Mutating a minibinder against a Rheinheimera N-acetyltransferase

Target, an N-acetyltransferase from Rheinheimera: MQVQHQIPQCCFIYQAEGAEARLEYRLFQAQGQPAVDLYHTFVPPEFRGQGIAALLTTAALEWARQQHLQIHASCSYVARQLEVSGKN

Starting binder: FNLQNIIYEYIYTGESDEDFDPEETANLIIDDVTKRLGKKELKEELKKAAKPIAKKAKNAMKKAKGAKKAKKLLAEALFRLLRRRLHLQ

Modelled complex:
Amino acid sequence: MQVQHQIPQCCFIYQAEGAEARLEYRLFQAQGQPAVDLYHTFVPPEFRGQGIAALLTTAALEWARQQHLQIHASCSYVARQLEVSGKN
Amino acid sequence: FNLQNIIYEYIYTGESDEDFDPEETANLIIDDVTKRLGKKELKEELKKAAKPIAKKAKNAMKKAKGAKKAKKLLAEALFRLLRRRLHLQ
């Protein structure tokens, strides 16, 4: 796995061959509960079609669940992914 | 292979909504999908079929600053086109 969690920068990064994809988040309190908002996903043209956005999203959601964070998704990509996955 | 995830990755992961180009994006998706399925011979036919969809999305961007509407329109219509023409689920 080549996803790096850069905690001080609040992002997950995938880097290869001089290009970088990222998923950015911010932590906040929602009614006194710790929460995370996954607010921006960027995949440069060099990485499109390789499943990198899904890889970043999976890593971020897994981390947020392990940290018991309430998950919010204002990023269009992540929101669409949760909509498709969460119809159960 | 998940067609919807591929489409979303191209449409929803750009730097900004204002730089979204529907026809360029549709062509990239078609290039990728036909390559994965080993059906490069269908590429130009699919790009021609997608042009009306891309034009409709481009027109939506001109109206009401509608980049989000244009992205949704392109994603839904392109998914239906490609699923049907490539015999996918």
């Amino acid at each position: 796995m080549q996803v790096q969690h850069q905690i001080p920068q609040c992002c997950f990064i995938y880097q290869a061959e001089g290009a970088e994809a990222r998923l950015e988040y911010r932590l906040f309190q929602a009614q006194g509960q710790p929460a995370v908002d996954l607010y921006h996903t960027f995949v440069p043209p060099e990485f499109r079609g390789q499943g990198i956005a899904a890889l970043l999203t999976t890593a971020a959601l897994e981390w947020a669940r392990q940290q018991h964070l309430q998950i919010h998704a204002s990023c269009s990509y992540v929101a669409r992914q949760l909509e498709v996955s969460g119809k159960n | 292979f998940n067609l919807q995830n591929i489409i979303y990755e191209y449409i929803y992961t750009g730097e900004s909504d204002e730089d979204f180009d529907p026809e360029e994006t549709a062509n990239l998706i078609i290039d990728d999908v036909t390559k994965r399925l080993g059906k490069k011979e269908l590429k130009e036919e699919l790009k021609k079929a997608a042009k009306p969809i891309a034009k409709k999305a481009k027109n939506a961007m001109k109206k009401a600053k509608g980049a989000k509407k244009a992205k949704k329109l392109l994603a839904e219509a392109l998914f239906r086109l490609l699923r049907r023409r490539l015999h996918l689920q």

The structures and the effects of each mutation are computed predictions, not measurements.

Trial 1. The binder's glutamate 9 goes to arginine in helix 1, and aspartate 32 to glutamate in helix 2. The starting design has no reliable placement on the target, so neither has known contacts. Predicted affinity goes down, and the start remains the working design. The variant has no dependable pose either, so contacts cannot explain the drop.

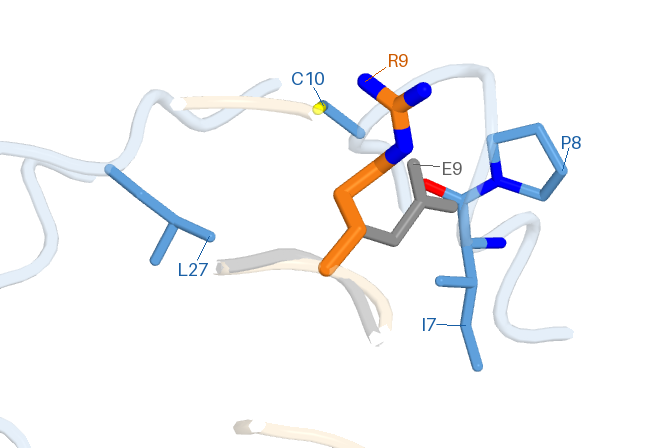
Glutamate 9 to arginine, with the old binder overlaid on the new pose, the old side chain gray, the new one orange, and target Ile7, Pro8, Cys10 and Leu27 blue. In every panel, a dashed line is a polar contact in that particular model; the text follows the consensus of the predictions, so the two can differ.

Trial 2. Lysine 72 goes to arginine in helix 4, again with no established partner. Carrying this mutation, the binder is about unchanged in predicted binding, so lysine stays. The swap preserves the positive charge and leaves the pose uncertain.

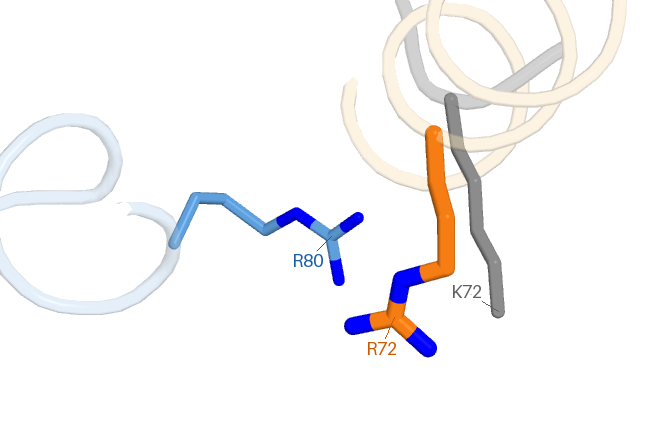
Lysine 72 to arginine, with target Arg80.

Trial 3. Tyrosine 8 goes to aspartate in helix 1, and arginine 36 to glutamine in helix 2, neither having assignable contacts beforehand. With this pair, predicted affinity rises, and both enter the working design. There is now a credible pose: Asp8 rests against target Tyr77 and forms a salt bridge with target Arg80, while Gln36 hydrogen bonds to the backbone of target Gly49. These polar pairings plausibly anchor two helices at once, though their contributions cannot be separated.

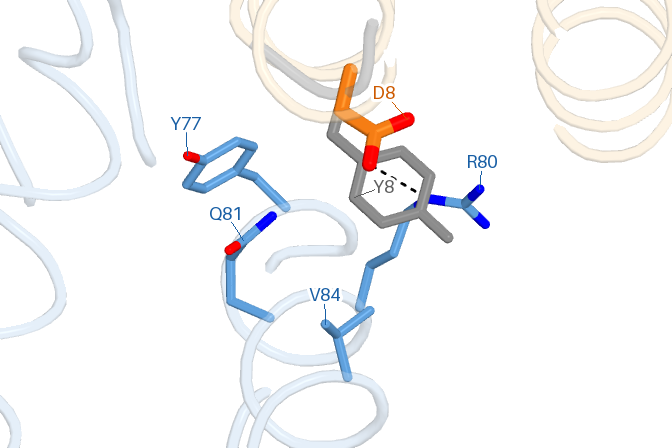
Tyrosine 8 to aspartate, with target Tyr77, Arg80, Gln81 and Val84.

Trial 4. In helix 1, glutamate 9 goes to asparagine and tyrosine 10 to aspartate. Glu9 hydrogen bonds to the target backbone from Gly49 through Ala53, and Tyr10 lies against target Arg48. Modelled engagement weakens sharply, and the pair is dropped. The binder no longer settles into a clear pose. A run of backbone amides at the start of a helix is a classic carboxylate site, which the shorter, neutral asparagine probably fills poorly. Losing the tyrosine ring may also matter.

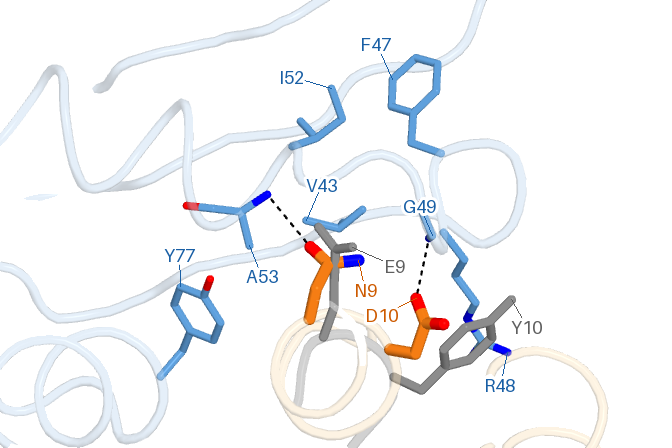
Glutamate 9 to asparagine and tyrosine 10 to aspartate, with target Val43, Arg48, Gly49, Ile52 and Ala53.

Trial 5. Glutamine 4 goes to glutamate in helix 1, and glutamate 15 to arginine in the following loop. Gln4 grazes target Arg80, while Glu15 contacts target Phe42 and makes a backbone hydrogen bond to target His40. Predicted affinity comes back lower, so neither is kept. The pose becomes unreliable, leaving the cause unresolved.

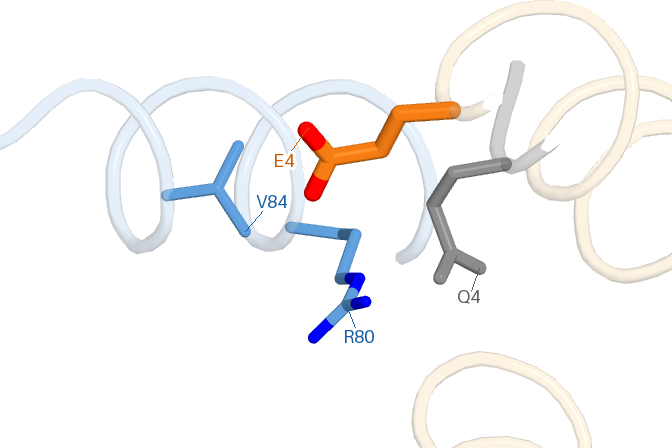
Glutamine 4 to glutamate, with target Arg80 and Val84.

Trial 6. Glycine 14 goes to proline in that loop, where the glycine only brushes target His40, Thr41, Phe42 and Arg48. Carrying proline, the binder is predicted to bind better and becomes the working design. Pro14 itself makes only faint contact with target Phe42 and Arg48. The likely benefit is a stiffer loop, with less freedom to lose on binding.

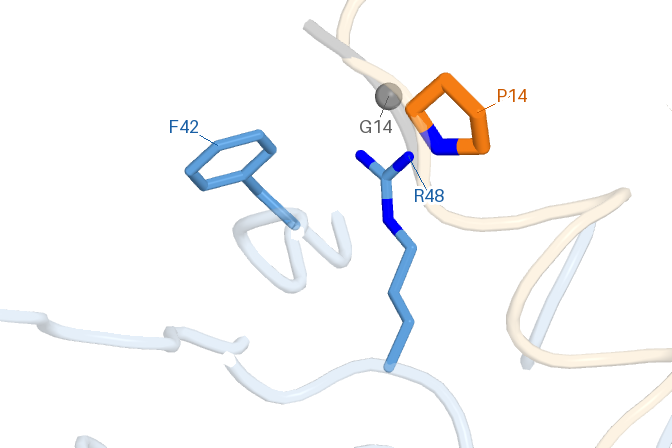
Glycine 14 to proline, with target Phe42 and Arg48.

Trial 7. Glutamate 15 goes to glutamine. In the current pose, this loop glutamate contacts target Phe42 and forms a salt bridge with target Arg22. With glutamine, computed affinity falls, so glutamate stays. Gln15 keeps the Phe42 contact but loses the bridge. That may explain the cost in this particular pose, without showing that the position always needs an acid.

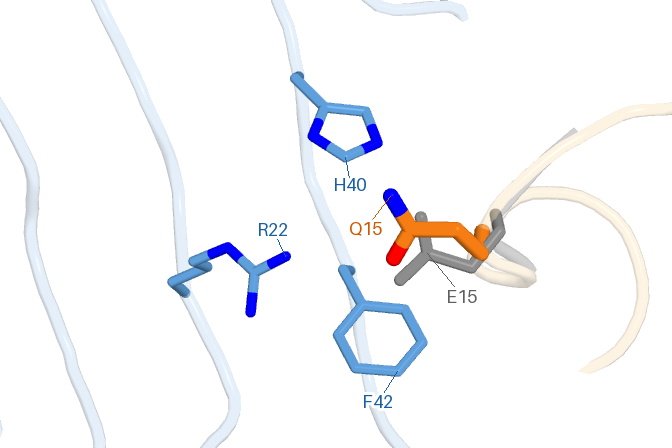
Glutamate 15 to glutamine, with target Arg22, His40 and Phe42.

Trial 8. Aspartate 32 goes to asparagine in helix 2, where it skims target Arg48 and Gly49. Predicted engagement strengthens, and the mutation is kept. Asn32 is just as peripheral, but binder Tyr10 now also rests on target Gly49. Removing the charge may help indirectly by letting that ring settle.

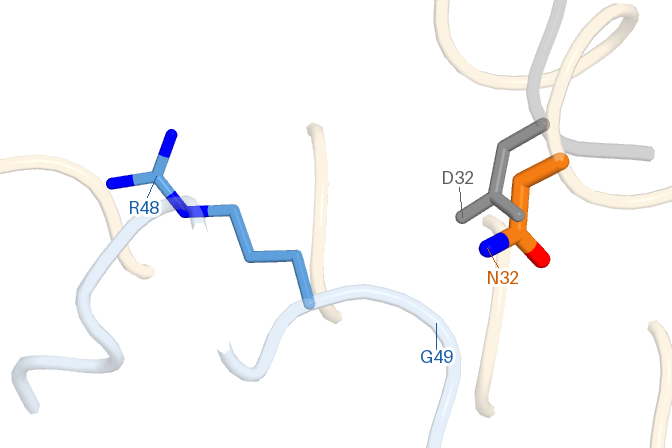
Aspartate 32 to asparagine, with target Arg48 and Gly49.

Trial 9. Tyrosine 10 goes to leucine in helix 1. The tyrosine covers target Arg48 and Gly49 and hydrogen bonds to the Arg48 backbone. Predicted affinity is far lower, and tyrosine stays. Leu10 touches the same residues but has no hydroxyl to make the bond. Binder Thr13 also loses its contact with target Phe42 and its backbone bond to target Val43, suggesting that hydrophobic bulk alone cannot keep this stretch seated.

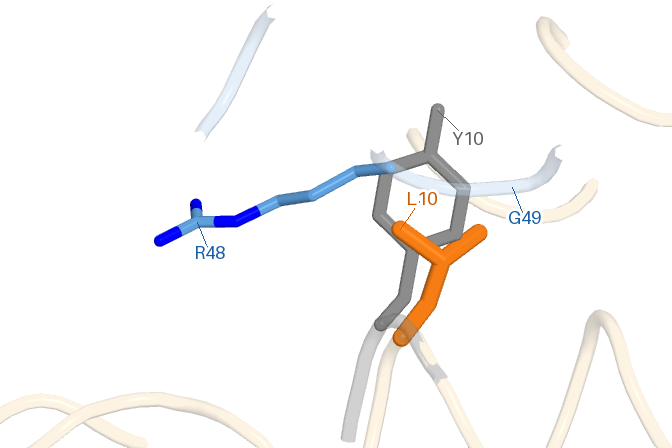
Tyrosine 10 to leucine, with target Arg48 and Gly49.

Trial 10. Proline 14, which now leans on target Arg48, goes to asparagine. Carrying asparagine, the binder is predicted to bind less well than the working design, so proline stays. Asn14 and the backbone of binder Thr13 both gain hydrogen bonds to target Arg48. Such bonds compete with water, and presumably fail to repay the lost rigidity.

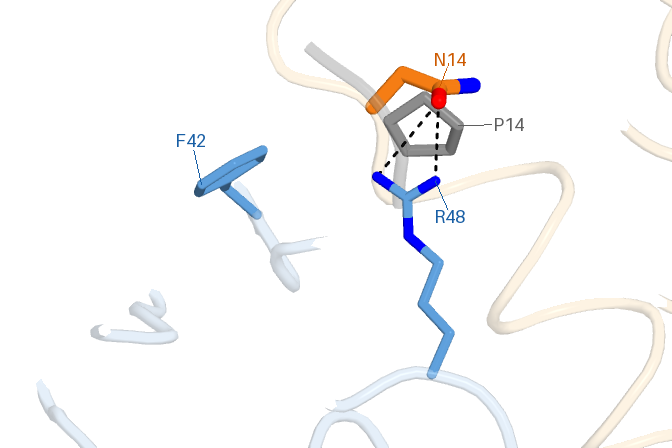
Proline 14 to asparagine, with target Phe42 and Arg48.

Trial 11. Lysine 65 goes to glycine in a loop, and glutamate 76 to aspartate in helix 4. Lys65 has no consistent partner, while Glu76 forms a salt bridge with target Arg80 but sits near the like charge of target Glu83. With both mutations, predicted affinity rises, and both are kept. Asp76 holds the bridge without crowding Glu83, so the shorter acid may ease repulsion. Binder Gln4 gains contact with target Val84, although binder Lys72 comes near the positive Arg80. Gly65 makes no lasting contact but could contribute through loop shape.

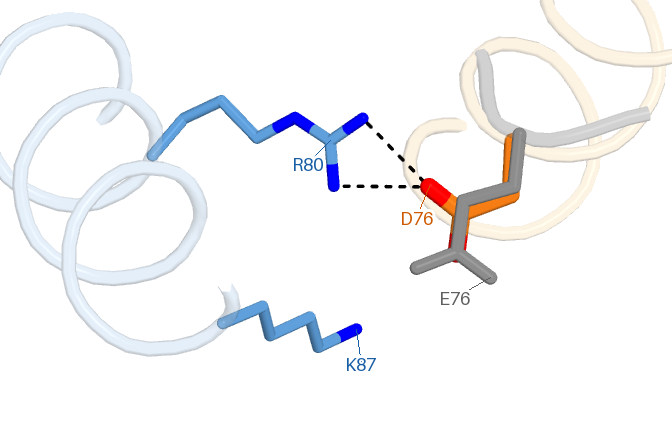
Glutamate 76 to aspartate, with target Arg80 and Lys87.

Trial 12. In helix 1, glutamine 4 goes to glutamate and asparagine 5 to serine. Gln4 touches target Val84, while Asn5 sits against target Ala54 and hydrogen bonds to target Gln81. Modelled engagement drops steeply, and the pair is discarded. Glu4 still reaches Val84, but Ser5 loses the bond and merely grazes target Ala54 and Tyr77. Serine is probably too short, though the new charge at position 4 may share the blame.

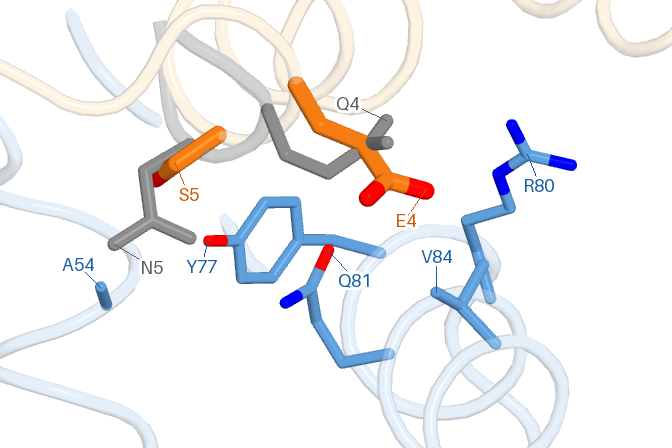
Glutamine 4 to glutamate and asparagine 5 to serine, with target Ala54, Tyr77, Gln81 and Val84.

Trial 13. Glutamate 15 goes to arginine in the loop, and leucine 73 to valine in helix 4. Glu15 now touches only target Phe42, with no bridge to target Arg22, and Leu73 has no regular target contact. Carrying the pair, the binder improves in predicted binding and becomes the working design. Arg15 also lies on Phe42, and Val73 stays off the interface. Arginine can stack favorably on an aromatic ring, but the unchanged contacts do not reveal which mutation helps, and the same arginine was in the losing pair of trial 5.

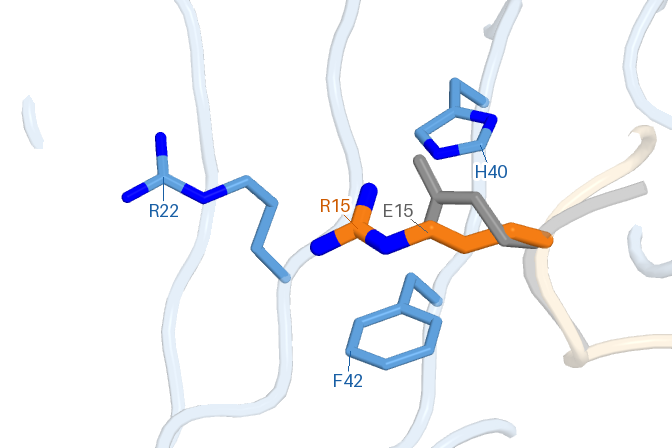
Glutamate 15 to arginine, with target Arg22, His40 and Phe42.

Trial 14. Proline 14 goes to glutamate, and aspartate 76 to glutamate. The loop proline rests on target Arg48, and the helix 4 aspartate pairs with target Arg80. With these mutations, predicted affinity falls a long way, and neither is kept. Glu14 only skims target Phe42 and Arg48, Glu76 loses the salt bridge, and binder Gln4 leaves target Val84. A looser loop and a missing charge pair could both contribute.

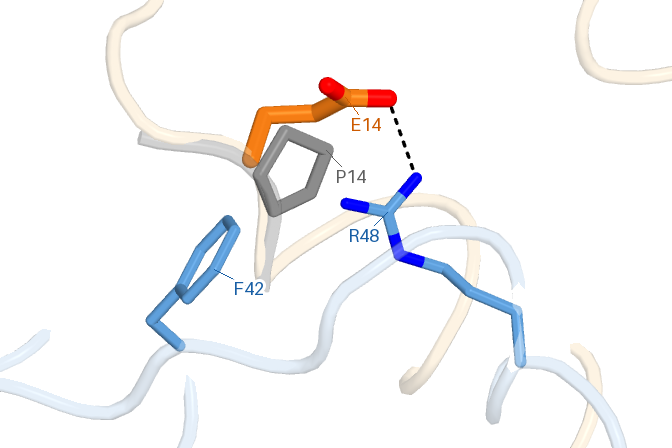
Proline 14 to glutamate, with target Phe42 and Arg48.

Trial 15. Tyrosine 12 goes to glutamine in helix 1, and arginine 15 to lysine in the loop. Tyr12 spans target Ser76, Tyr77 and Arg80, with a backbone hydrogen bond to Ser76, while Arg15 contacts target Phe42. Predicted engagement weakens, so the working design stands. Gln12 bonds to Ser76 and touches Tyr77 but misses Arg80, and Lys15 still meets Phe42. Losing the broad ring is a plausible cause, though it is not isolated.

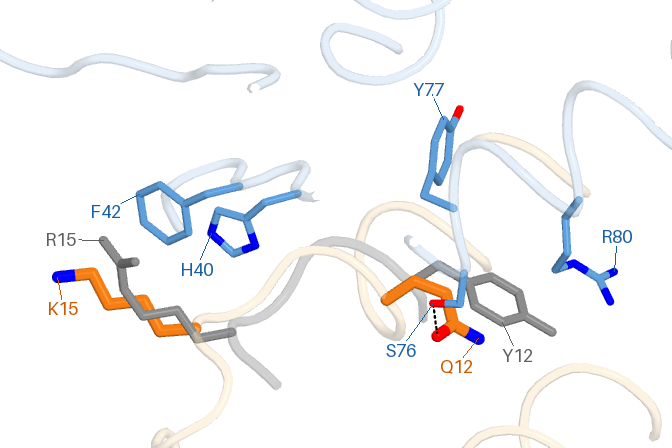
Tyrosine 12 to glutamine and arginine 15 to lysine, with target Phe42, Ser76, Tyr77 and Arg80.

Trial 16. Proline 14, still against target Arg48, goes to asparagine in the updated working design. Predicted affinity is sharply down, and proline is retained. Asn14 makes only glancing contacts. New hydrogen bonds form at binder Asp8, Thr13 and Arg15, but Asn5 loses target Ala54 and Gln81, and Asp8 leaves target Tyr77. This suggests that proline helps position the whole of helix 1.

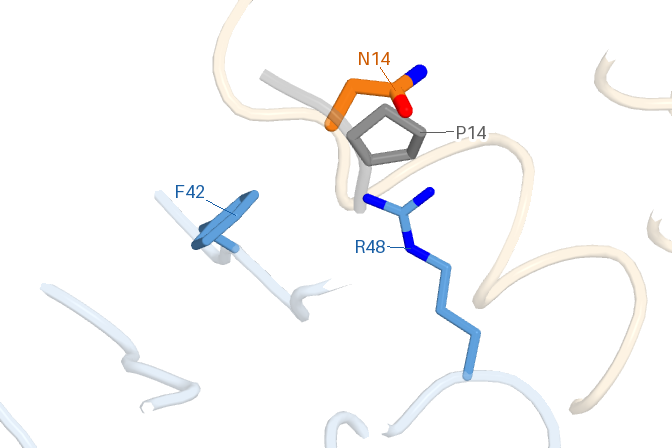
Proline 14 to asparagine, with target Phe42 and Arg48.

Trial 17. Threonine 13 goes to histidine at the end of helix 1. Thr13 nestles among target Phe42, Val43 and Tyr77, bonding backbone to backbone with Val43. Carrying histidine, the binder is heavily impaired in predicted binding, so threonine stays. His13 keeps Phe42 and bonds to target Arg48 but gives up Val43 and Tyr77, while binder Asn5 and Tyr10 lose their hydrogen bonds. The ring is probably too large for this spot and displaces the helix.

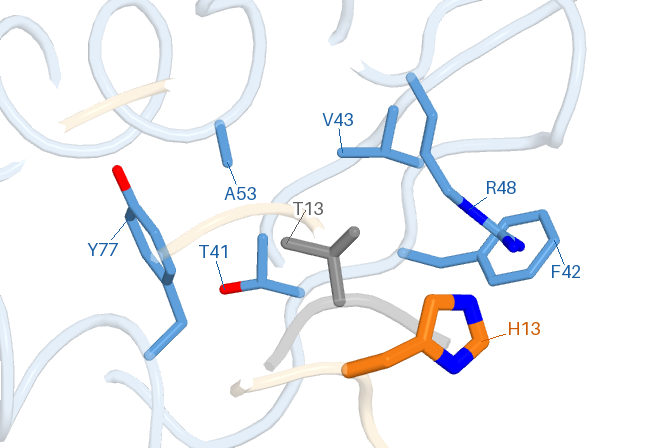
Threonine 13 to histidine, with target Phe42, Val43, Arg48 and Tyr77.

The best design overall comes from trial 13 and also carries the mutations of trials 3, 6, 8 and 11. It has a confidently modelled interface and is predicted to bind far better than the start.

Final binder: FNLQNIIDEYIYTPRSDEDFDPEETANLIIDNVTKQLGKKELKEELKKAAKPIAKKAKNAMKKAGGAKKAKKVLADALFRLLRRRLHLQ

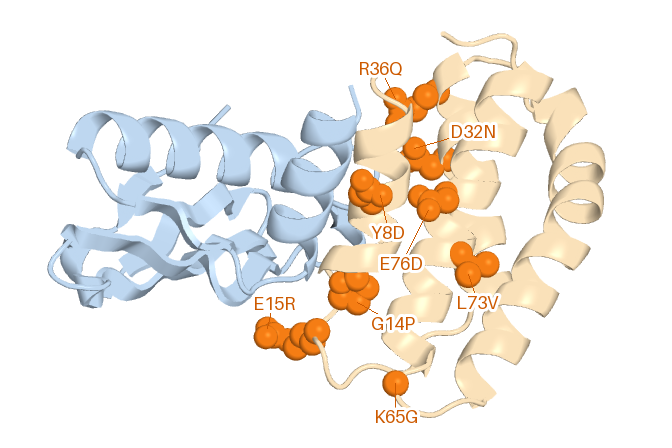
The final complex, with the target pale blue, the binder pale orange, and side chains that differ from the start as orange spheres.

For this target, the predictions favor an interface carried by binder helix 1. Glu9 offers a carboxylate to the target backbone from Gly49 to Ala53, Asp8 pairs with target Arg80, and the Asn5 amide reaches target Gln81. Tyrosines suit position 10, against target Arg48, and position 12, against target Tyr77 and Arg80. The helix does best ending in a compact threonine at 13, followed by a rigid proline at 14. In support, the predictions favor neutral amides at binder positions 32 and 36 and a short acid at 76, although the last two were gained only alongside other mutations.

They disfavor a bulky ring at binder position 13, a flexible residue at 14 and removal of Tyr10. Paired mutations also caution against an acid at 4 and shorter side chains at 5 and 9. An extra hydrogen bond is not expected to pay off if making it unseats helix 1.